Target, a regulatory protein from Enterobacterales: MKRETQKEHNGSFAPDSKEPVINRIFKLVDRYRSRNEAAKAWGININTLQNYYKRKDLSPVPRKTLLEKIAQCEGVSLEWLQTGEGKNQK

Starting nanobody: QVQLQESGGGLVQPGGSLRLSCAASGSISGAGLVGWYRQAPGKQREPVAISSSDGETTYAEPVKGRFTISRDNAQNKVYLQMNSLKPEDTAVYYCWLDFQEYDSESWGQGTQVTVSS

A model of the two together, with the target as the first chain:
């Protein structure tokens, strides 16, 4: 089941924009049974995703082409994925 | 498992430089990640710099622009060039490899870096 995040009674405020992009990526991964299943759904190498997970405490920023693929697959805007601002669109 | 031996630590004045080397007993080309961690007295071990096999590098904020990680897969070595050293860089530095195919990681024994006037 896909989690829906939106501007409810709290309005359309952007999420915390100080949060690293990698944290938002792994929030999207949490919608899947495993990192392997997320990588399969996104058509990316599981080792790529695993390597980002192991580095997440350093707040890595994946290349734009990877971010575009994740955003497209998940139906979210690239702006939201990169910055936490804007609409979390599907 | 691959064994790791660090070298190049020592005592240096603020503003100085050191180059840490990590020699691996076997091939590092299969490691998805190589990196350096450090542990200051009374603190938890923390990542400093990590390089992926595709060449991406990631650094802790306090060392960005001052430290550079590199790897030499042909010689099975990992390096950390540390420039503009500060007293807060004082720590034991550990070499680290991760072979995610085997859910296996290796740690060196550590090398002391002390930055003091």
């Amino acid at each position: 089941m896909k989690r829906e995040t939106q501007k409810e009674h709290n309005g359309s405020f952007a999420p915390d924009s100080k949060e690293p992009v990698i944290n938002r990526i792994f929030k999207l991964v949490d919608r899947y049974r495993s990192r392997n299943e997320a990588a399969k759904a996104w058509g990316i190498n599981i080792n790529t995703l695993q390597n980002y997970y192991k580095r997440k405490d350093l707040s890595p920023v994946p290349r734009k082409t990877l971010l575009e693929k994740i955003a497209q697959c998940e139906g979210v805007s690239l702006e939201w994925l990169q910055t936490g601002e804007g609409k979390n669109q599907k | 498992q691959v064994q790791l031996q660090e070298s190049g630590g020592g005592l240096v004045q603020p503003g100085g430089s050191l180059r840490l080397s990590c020699a691996a007993s076997g091939s590092i080309s299969g490691a998805g990640l190589v990196g350096w961690y450090r542990q200051a007295p009374g603190k938890q071990r923390e990542p400093v710099a990590i390089s992926s096999s595709d060449g991406e590098t990631t650094y802790a904020e306090p060392v960005k622009g001052r430290f550079t990680i590199s790897r030499d897969n042909a010689q099975n070595k990992v390096y950390l060039q540390m420039n503009s050293l500060k007293p807060e860089d004082t720590a034991v530095y550990y070499c680290w490899l991760d072979f995610q195919e085997y859910d296996s990681e290796s740690w060196g024994q550590g090398t002391q870096v002390t930055v003091s006037s």

The site comprises the target's helical residues N47, Q50, N51, Y52, K54, R55, D57 and L58, plus loop residues P60 and V61. Numbering runs sequentially along each chain, without an antibody scheme. Structures and effects are computed, not measured: each outcome rests on how a structure prediction rates the interface. Each variant is built on and compared with the incumbent, the best design so far.

## Position 33

What happens with L to S at position 33, in CDR1? Predicted affinity falls. The leucine lies against the target's N51, K54 and R55, whereas the serine variant cannot be placed reliably. Serine is probably too small and polar to cover their side chains.

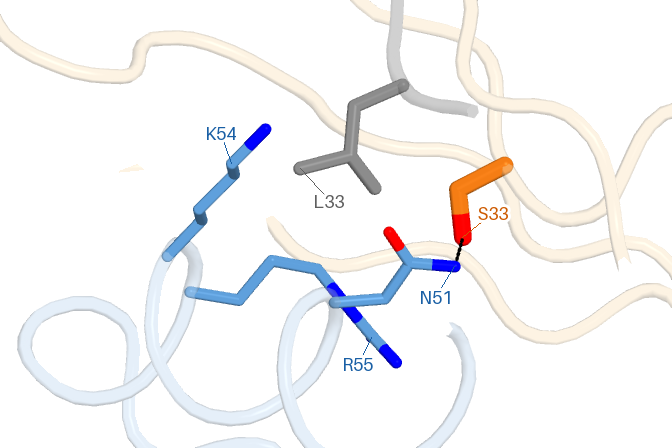
L to S at position 33 beside target N51, K54 and R55, with the old side chain gray, the new one orange and target residues blue. Each close-up shows one of several predicted models, with close polar atoms joined by dashes; the discussion ignores those that don't recur across predictions.

## Positions 50 and 52

How does CDR2 take I to V at position 50 with S to Y at position 52? Predicted binding is reduced. Originally the isoleucine rests on target R55 and L58, and the serine grazes R55. The variant has no dependable pose, and either mutation could be responsible.

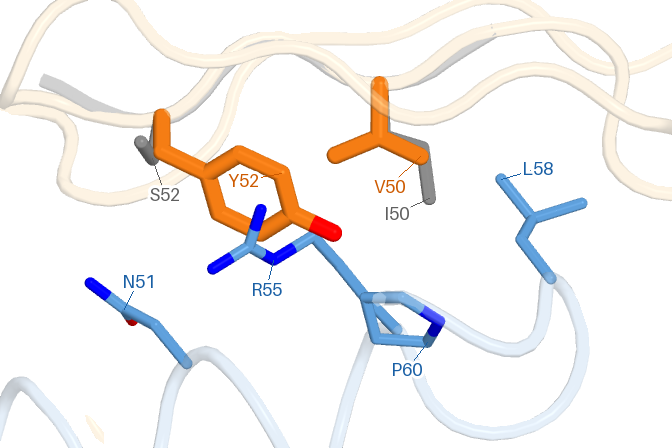
I to V at position 50 and S to Y at position 52, overlaid on the earlier pose near target N51, R55, L58 and P60.

## Position 58

Does T to A at position 58, in CDR2, matter? Predicted binding is essentially unchanged, so the incumbent stays. Alanine gives up threonine's hydrogen bond to target R55 but still touches target L58 and P60. A new backbone hydrogen bond from binder D54 to target R63 may compensate.

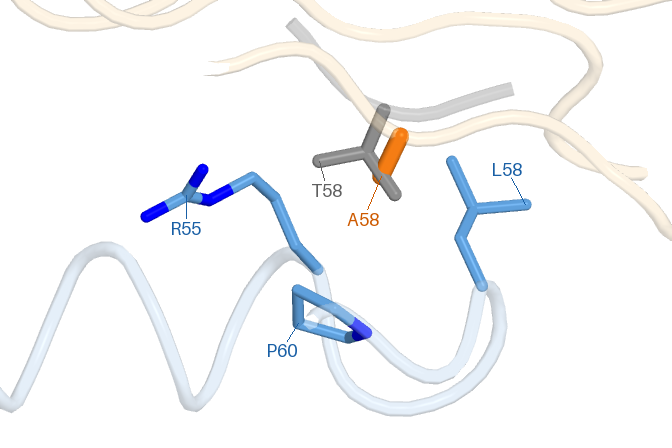
T to A at position 58, with target R55, L58 and P60.

## Position 98

What comes of D to W at position 98, in CDR3? Predicted affinity rises, and this variant becomes the incumbent. Aspartate's salt bridge with target K54 gives way to tryptophan packing against both K54 and N51. Binder E105 now pairs with K54, and binder Q100 hydrogen-bonds to target N47. The broad ring plausibly covers the lysine's hydrocarbon stem while leaving its charge available.

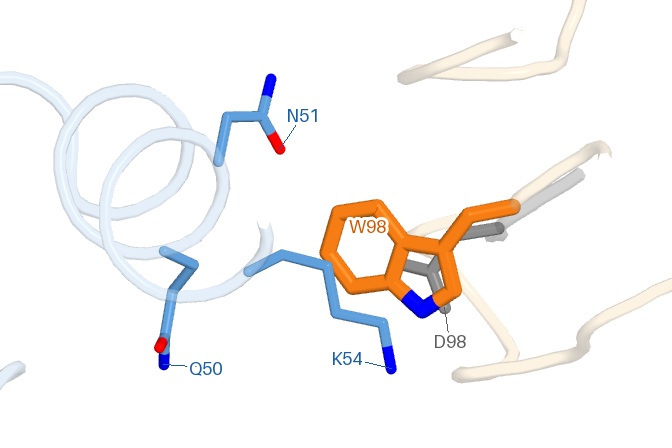
D to W at position 98, with target Q50, N51 and K54.

## Position 100

And Q to N at position 100, in CDR3? Predicted affinity holds level, and glutamine stays. The shorter amide trades contact with target N47 for a hydrogen bond to target N51, while binder W98 picks up target Q50. The exchange appears even.

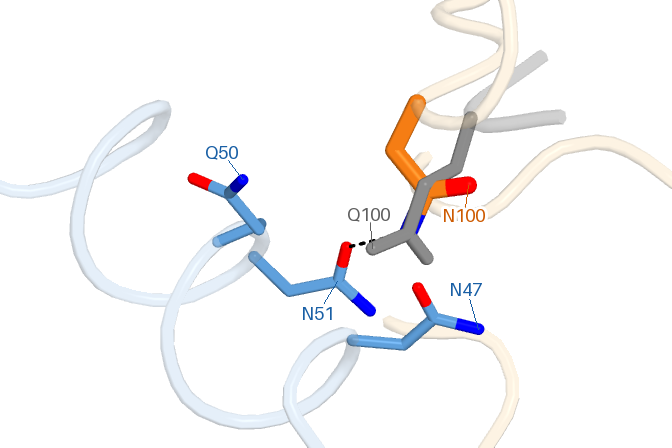
Q to N at position 100, with target N47, Q50 and N51.

## Positions 52 and 58

What follows from S to D at position 52 with T to N at position 58? Predicted binding is improved, and both mutations carry forward. Aspartate forms a salt bridge with target R55, which serine only brushed. Asparagine preserves threonine's hydrogen bond to R55 and its packing on target L58 and P60.

Elsewhere, binder W98 gains target Q50, while binder E56, W96 and Q100 lose contacts with target Y52, K54 and N47, respectively. The new charge pair is a plausible explanation, but neither mutation is tested alone.

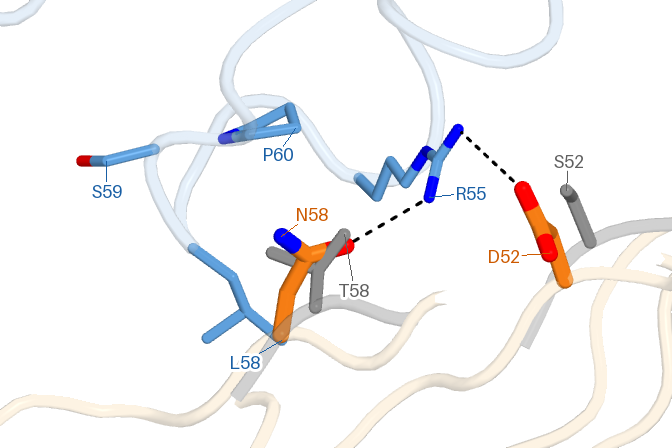
S to D at position 52 and T to N at position 58, with target R55, L58, S59 and P60.

## Positions 50 and 52

How does I to V at position 50 fare with D to Y at position 52? The result is a predicted loss. The binder adopts a different pose, and both positions leave target R55. Valine meets target F13, while tyrosine hydrogen-bonds to the backbone of target L58 and lies against target S59 and P60. These new contacts apparently fail to replace the old arrangement.

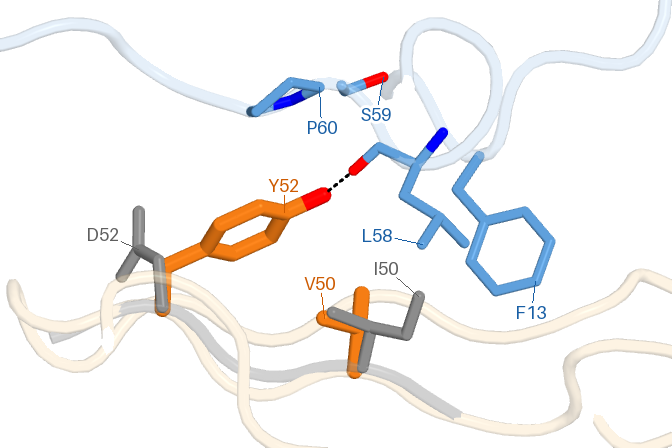
I to V at position 50 and D to Y at position 52, with the old binder overlaid on the new pose near target F13, L58, S59 and P60.

## Positions 58 and 100

What about N to I at position 58 with Q to R at position 100? Predicted affinity falls sharply. Isoleucine retains the packing on target L58 and P60 but cannot hydrogen-bond to R55. Arginine keeps glutamine's bond to target N51 and adds contacts with N47 and Q50, so contacts alone explain the drop poorly. Extra positive charge near a lysine- and arginine-bearing site may contribute.

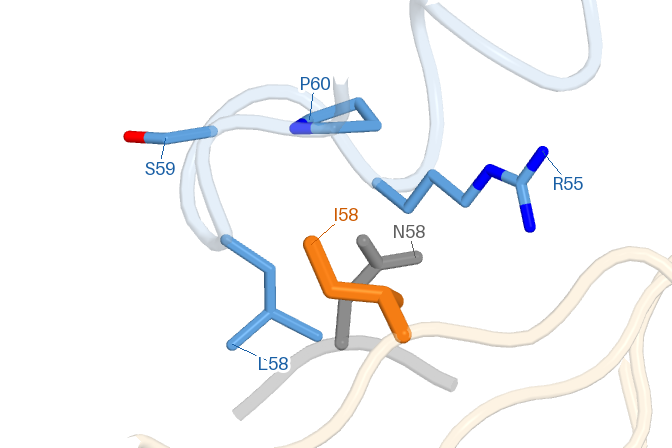
N to I at position 58, with target R55, L58, S59 and P60.

## Position 56

What does E to I at position 56, in CDR2, do? It reduces predicted binding. Glutamate forms a salt bridge with target R55, whereas isoleucine only skims R55 and R63. An uncharged, greasy side chain seems a poor partner for these arginines.

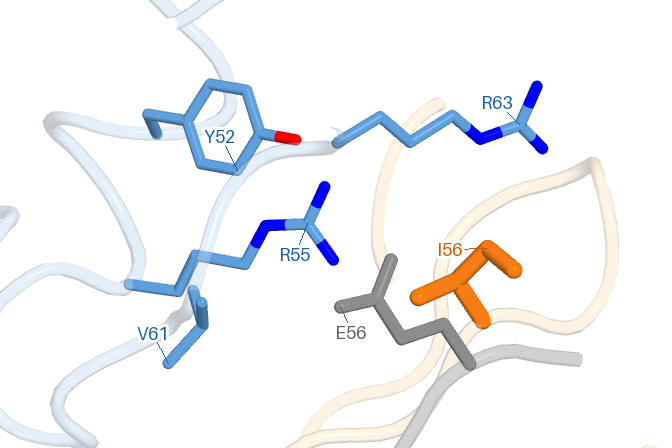
E to I at position 56, with target Y52, R55, V61 and R63.

## Position 100

How does Q to N at position 100 play out with binder D52 and N58 present? It brings a predicted gain and a new incumbent. Asparagine keeps the hydrogen bond to target N51 and adds packing on N47, although binder W98 loses N51 and binder D103 loses a salt bridge with target K54. The same mutation was neutral earlier, suggesting that its value depends on the surrounding design.

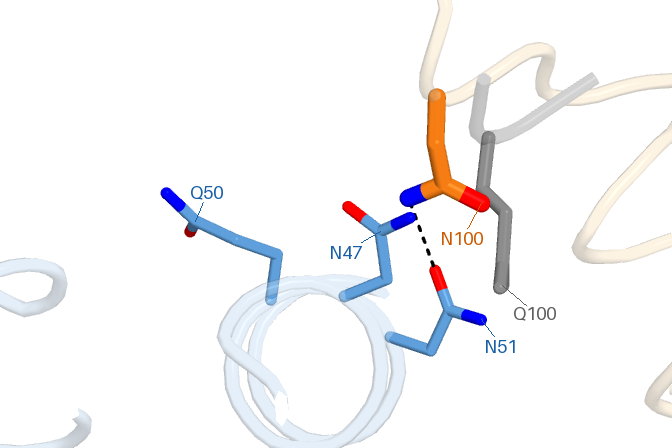
Q to N at position 100, with target N47, Q50 and N51.

## Positions 52 and 58

Where do D to I at position 52 and N to K at position 58 lead? To a large predicted loss, with no trustworthy pose. Both original residues make polar contacts with target R55. Removing an acid and adding a positive charge beside that arginine is probably unfavorable, though the effects cannot be separated.

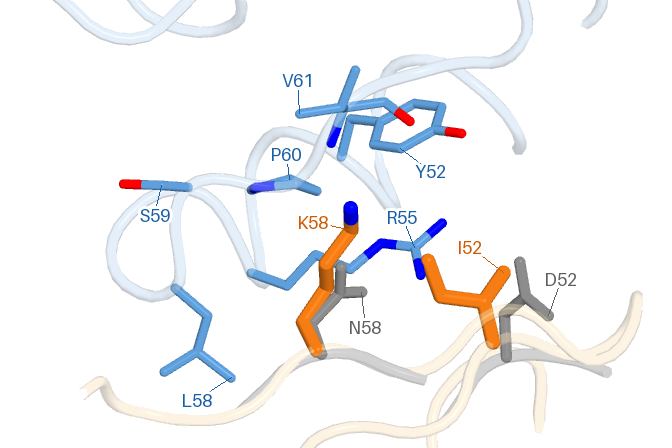
D to I at position 52 and N to K at position 58, overlaid on the earlier pose near target Y52, R55, L58 and P60.

## Positions 52 and 59

What is the effect of D to G at position 52 with Y to W at position 59, both in CDR2? Predicted binding stays about the same, and neither is kept. Glycine forfeits the salt bridge and hardly reaches target R55. Tryptophan, like tyrosine, only grazes target L58, while binder E56 gains packing on target Y52. The bridge from position 52 thus looks dispensable, at least in this combination.

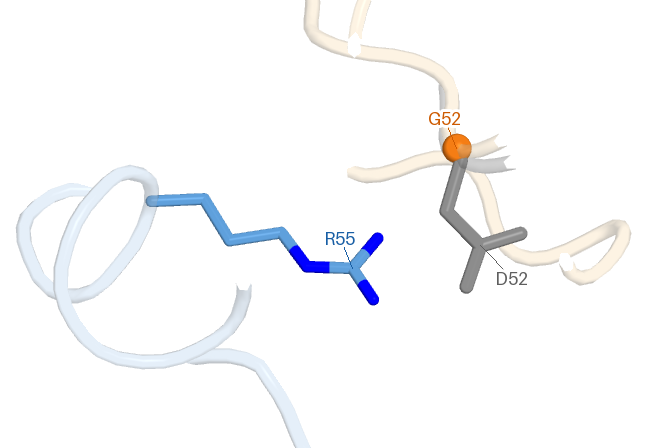
D to G at position 52, with target R55.

## Position 105

How about E to D at position 105, in CDR3? Predicted affinity drops. Glutamate has no stable target contact in the incumbent, whereas aspartate forms a salt bridge with target K54. Binder W96 and W98 also gain packing, while binder L33 loses target N51. These changes offer no clear explanation, and show that an added salt bridge need not help.

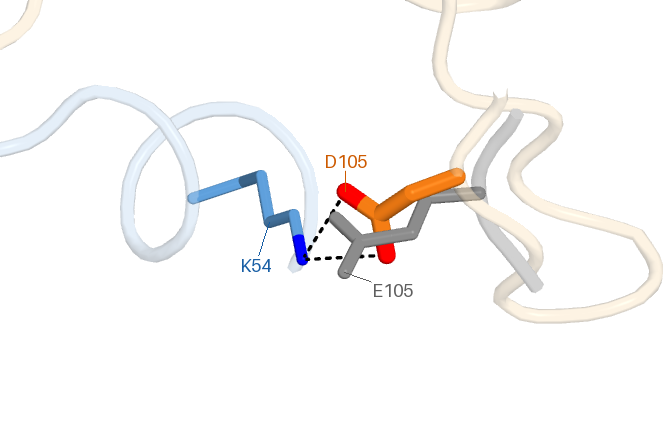
E to D at position 105, with target K54.

## Position 101

Does E to R at position 101, in CDR3, make a difference? Predicted binding is unchanged, and glutamate stays. Neither residue touches the target consistently, which probably explains why reversing the charge is tolerated.

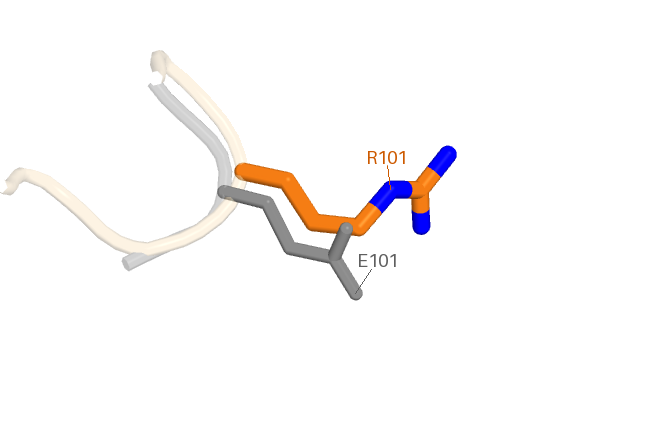
E to R at position 101, with no target residue close enough to draw.

## Position 100

What results from N to D at position 100? Predicted binding is reduced. Aspartate keeps the packing on target N47 and the hydrogen bond to N51, and even packs against N51, so the contacts do not account for it. A charge may be costlier than an amide to bury among these neutral residues.

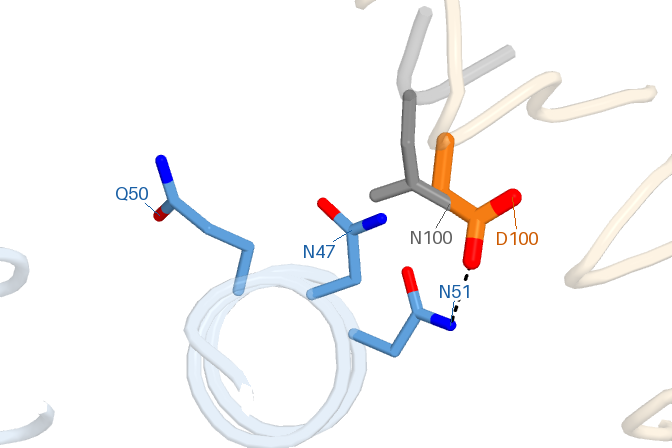
N to D at position 100, with target N47, Q50 and N51.

## Positions 58 and 98

What happens when N to I at position 58 joins W to V at position 98? Predicted affinity falls steeply. Isoleucine again keeps target L58 and P60 but loses the hydrogen bond to R55, and binder D52 stops packing on that arginine. Valine still touches target K54, with less surface than tryptophan. Both variants containing I58 show large predicted losses, but each has another mutation. Alanine's earlier neutrality suggests that the missing bond is not the whole cause.

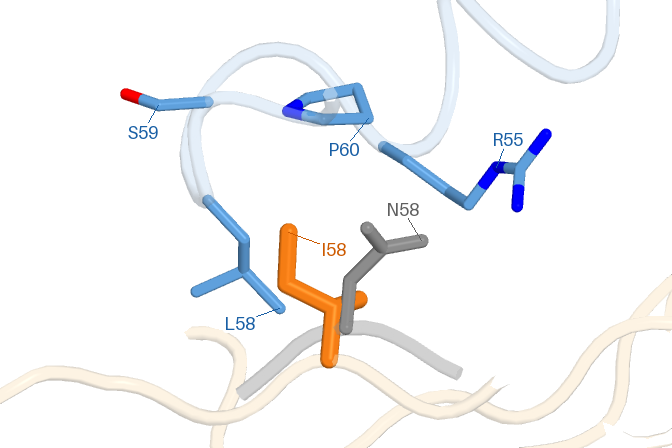
N to I at position 58, with target R55, L58, S59 and P60.

## What the target favors

The best design overall carries D52, N58, W98 and N100: QVQLQESGGGLVQPGGSLRLSCAASGSISGAGLVGWYRQAPGKQREPVAISDSDGETNYAEPVKGRFTISRDNAQNKVYLQMNSLKPEDTAVYYCWLWFNEYDSESWGQGTQVTVSS

Its predicted binding is greatly improved over the start, and the modelled interface is moderately confident.

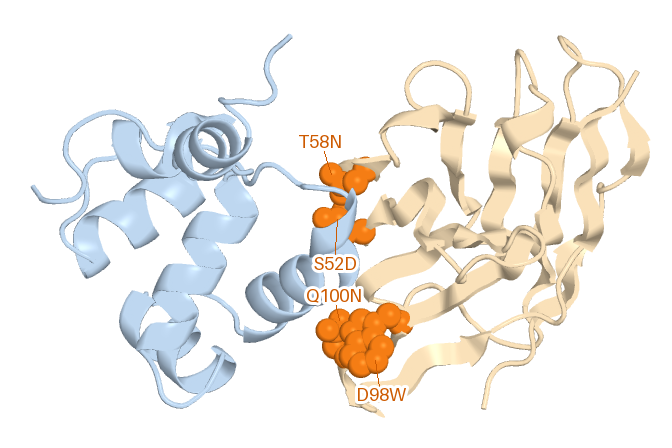
The final complex, with the target pale blue, the binder pale orange and side chains that differ from the start as orange spheres.

The predictions favor hydrophobic cover from binder L33 over target N51, K54 and R55, and a broad aromatic at position 98 against K54. Binder I50 and framework P47 supply packing on target L58. Around target R55, they favor an acid at position 56, supported by D52 and N58, although small residues at those latter positions are tolerated in some backgrounds. Position 100 suits a short, neutral amide facing target N47 and N51.

They disfavor serine at 33, isoleucine at 56, and aspartate at 100 or 105. Tyrosine or isoleucine at 52, isoleucine or lysine at 58, arginine at 100, and valine at 50 or 98 also warrant caution, though their predicted losses all come from paired mutations.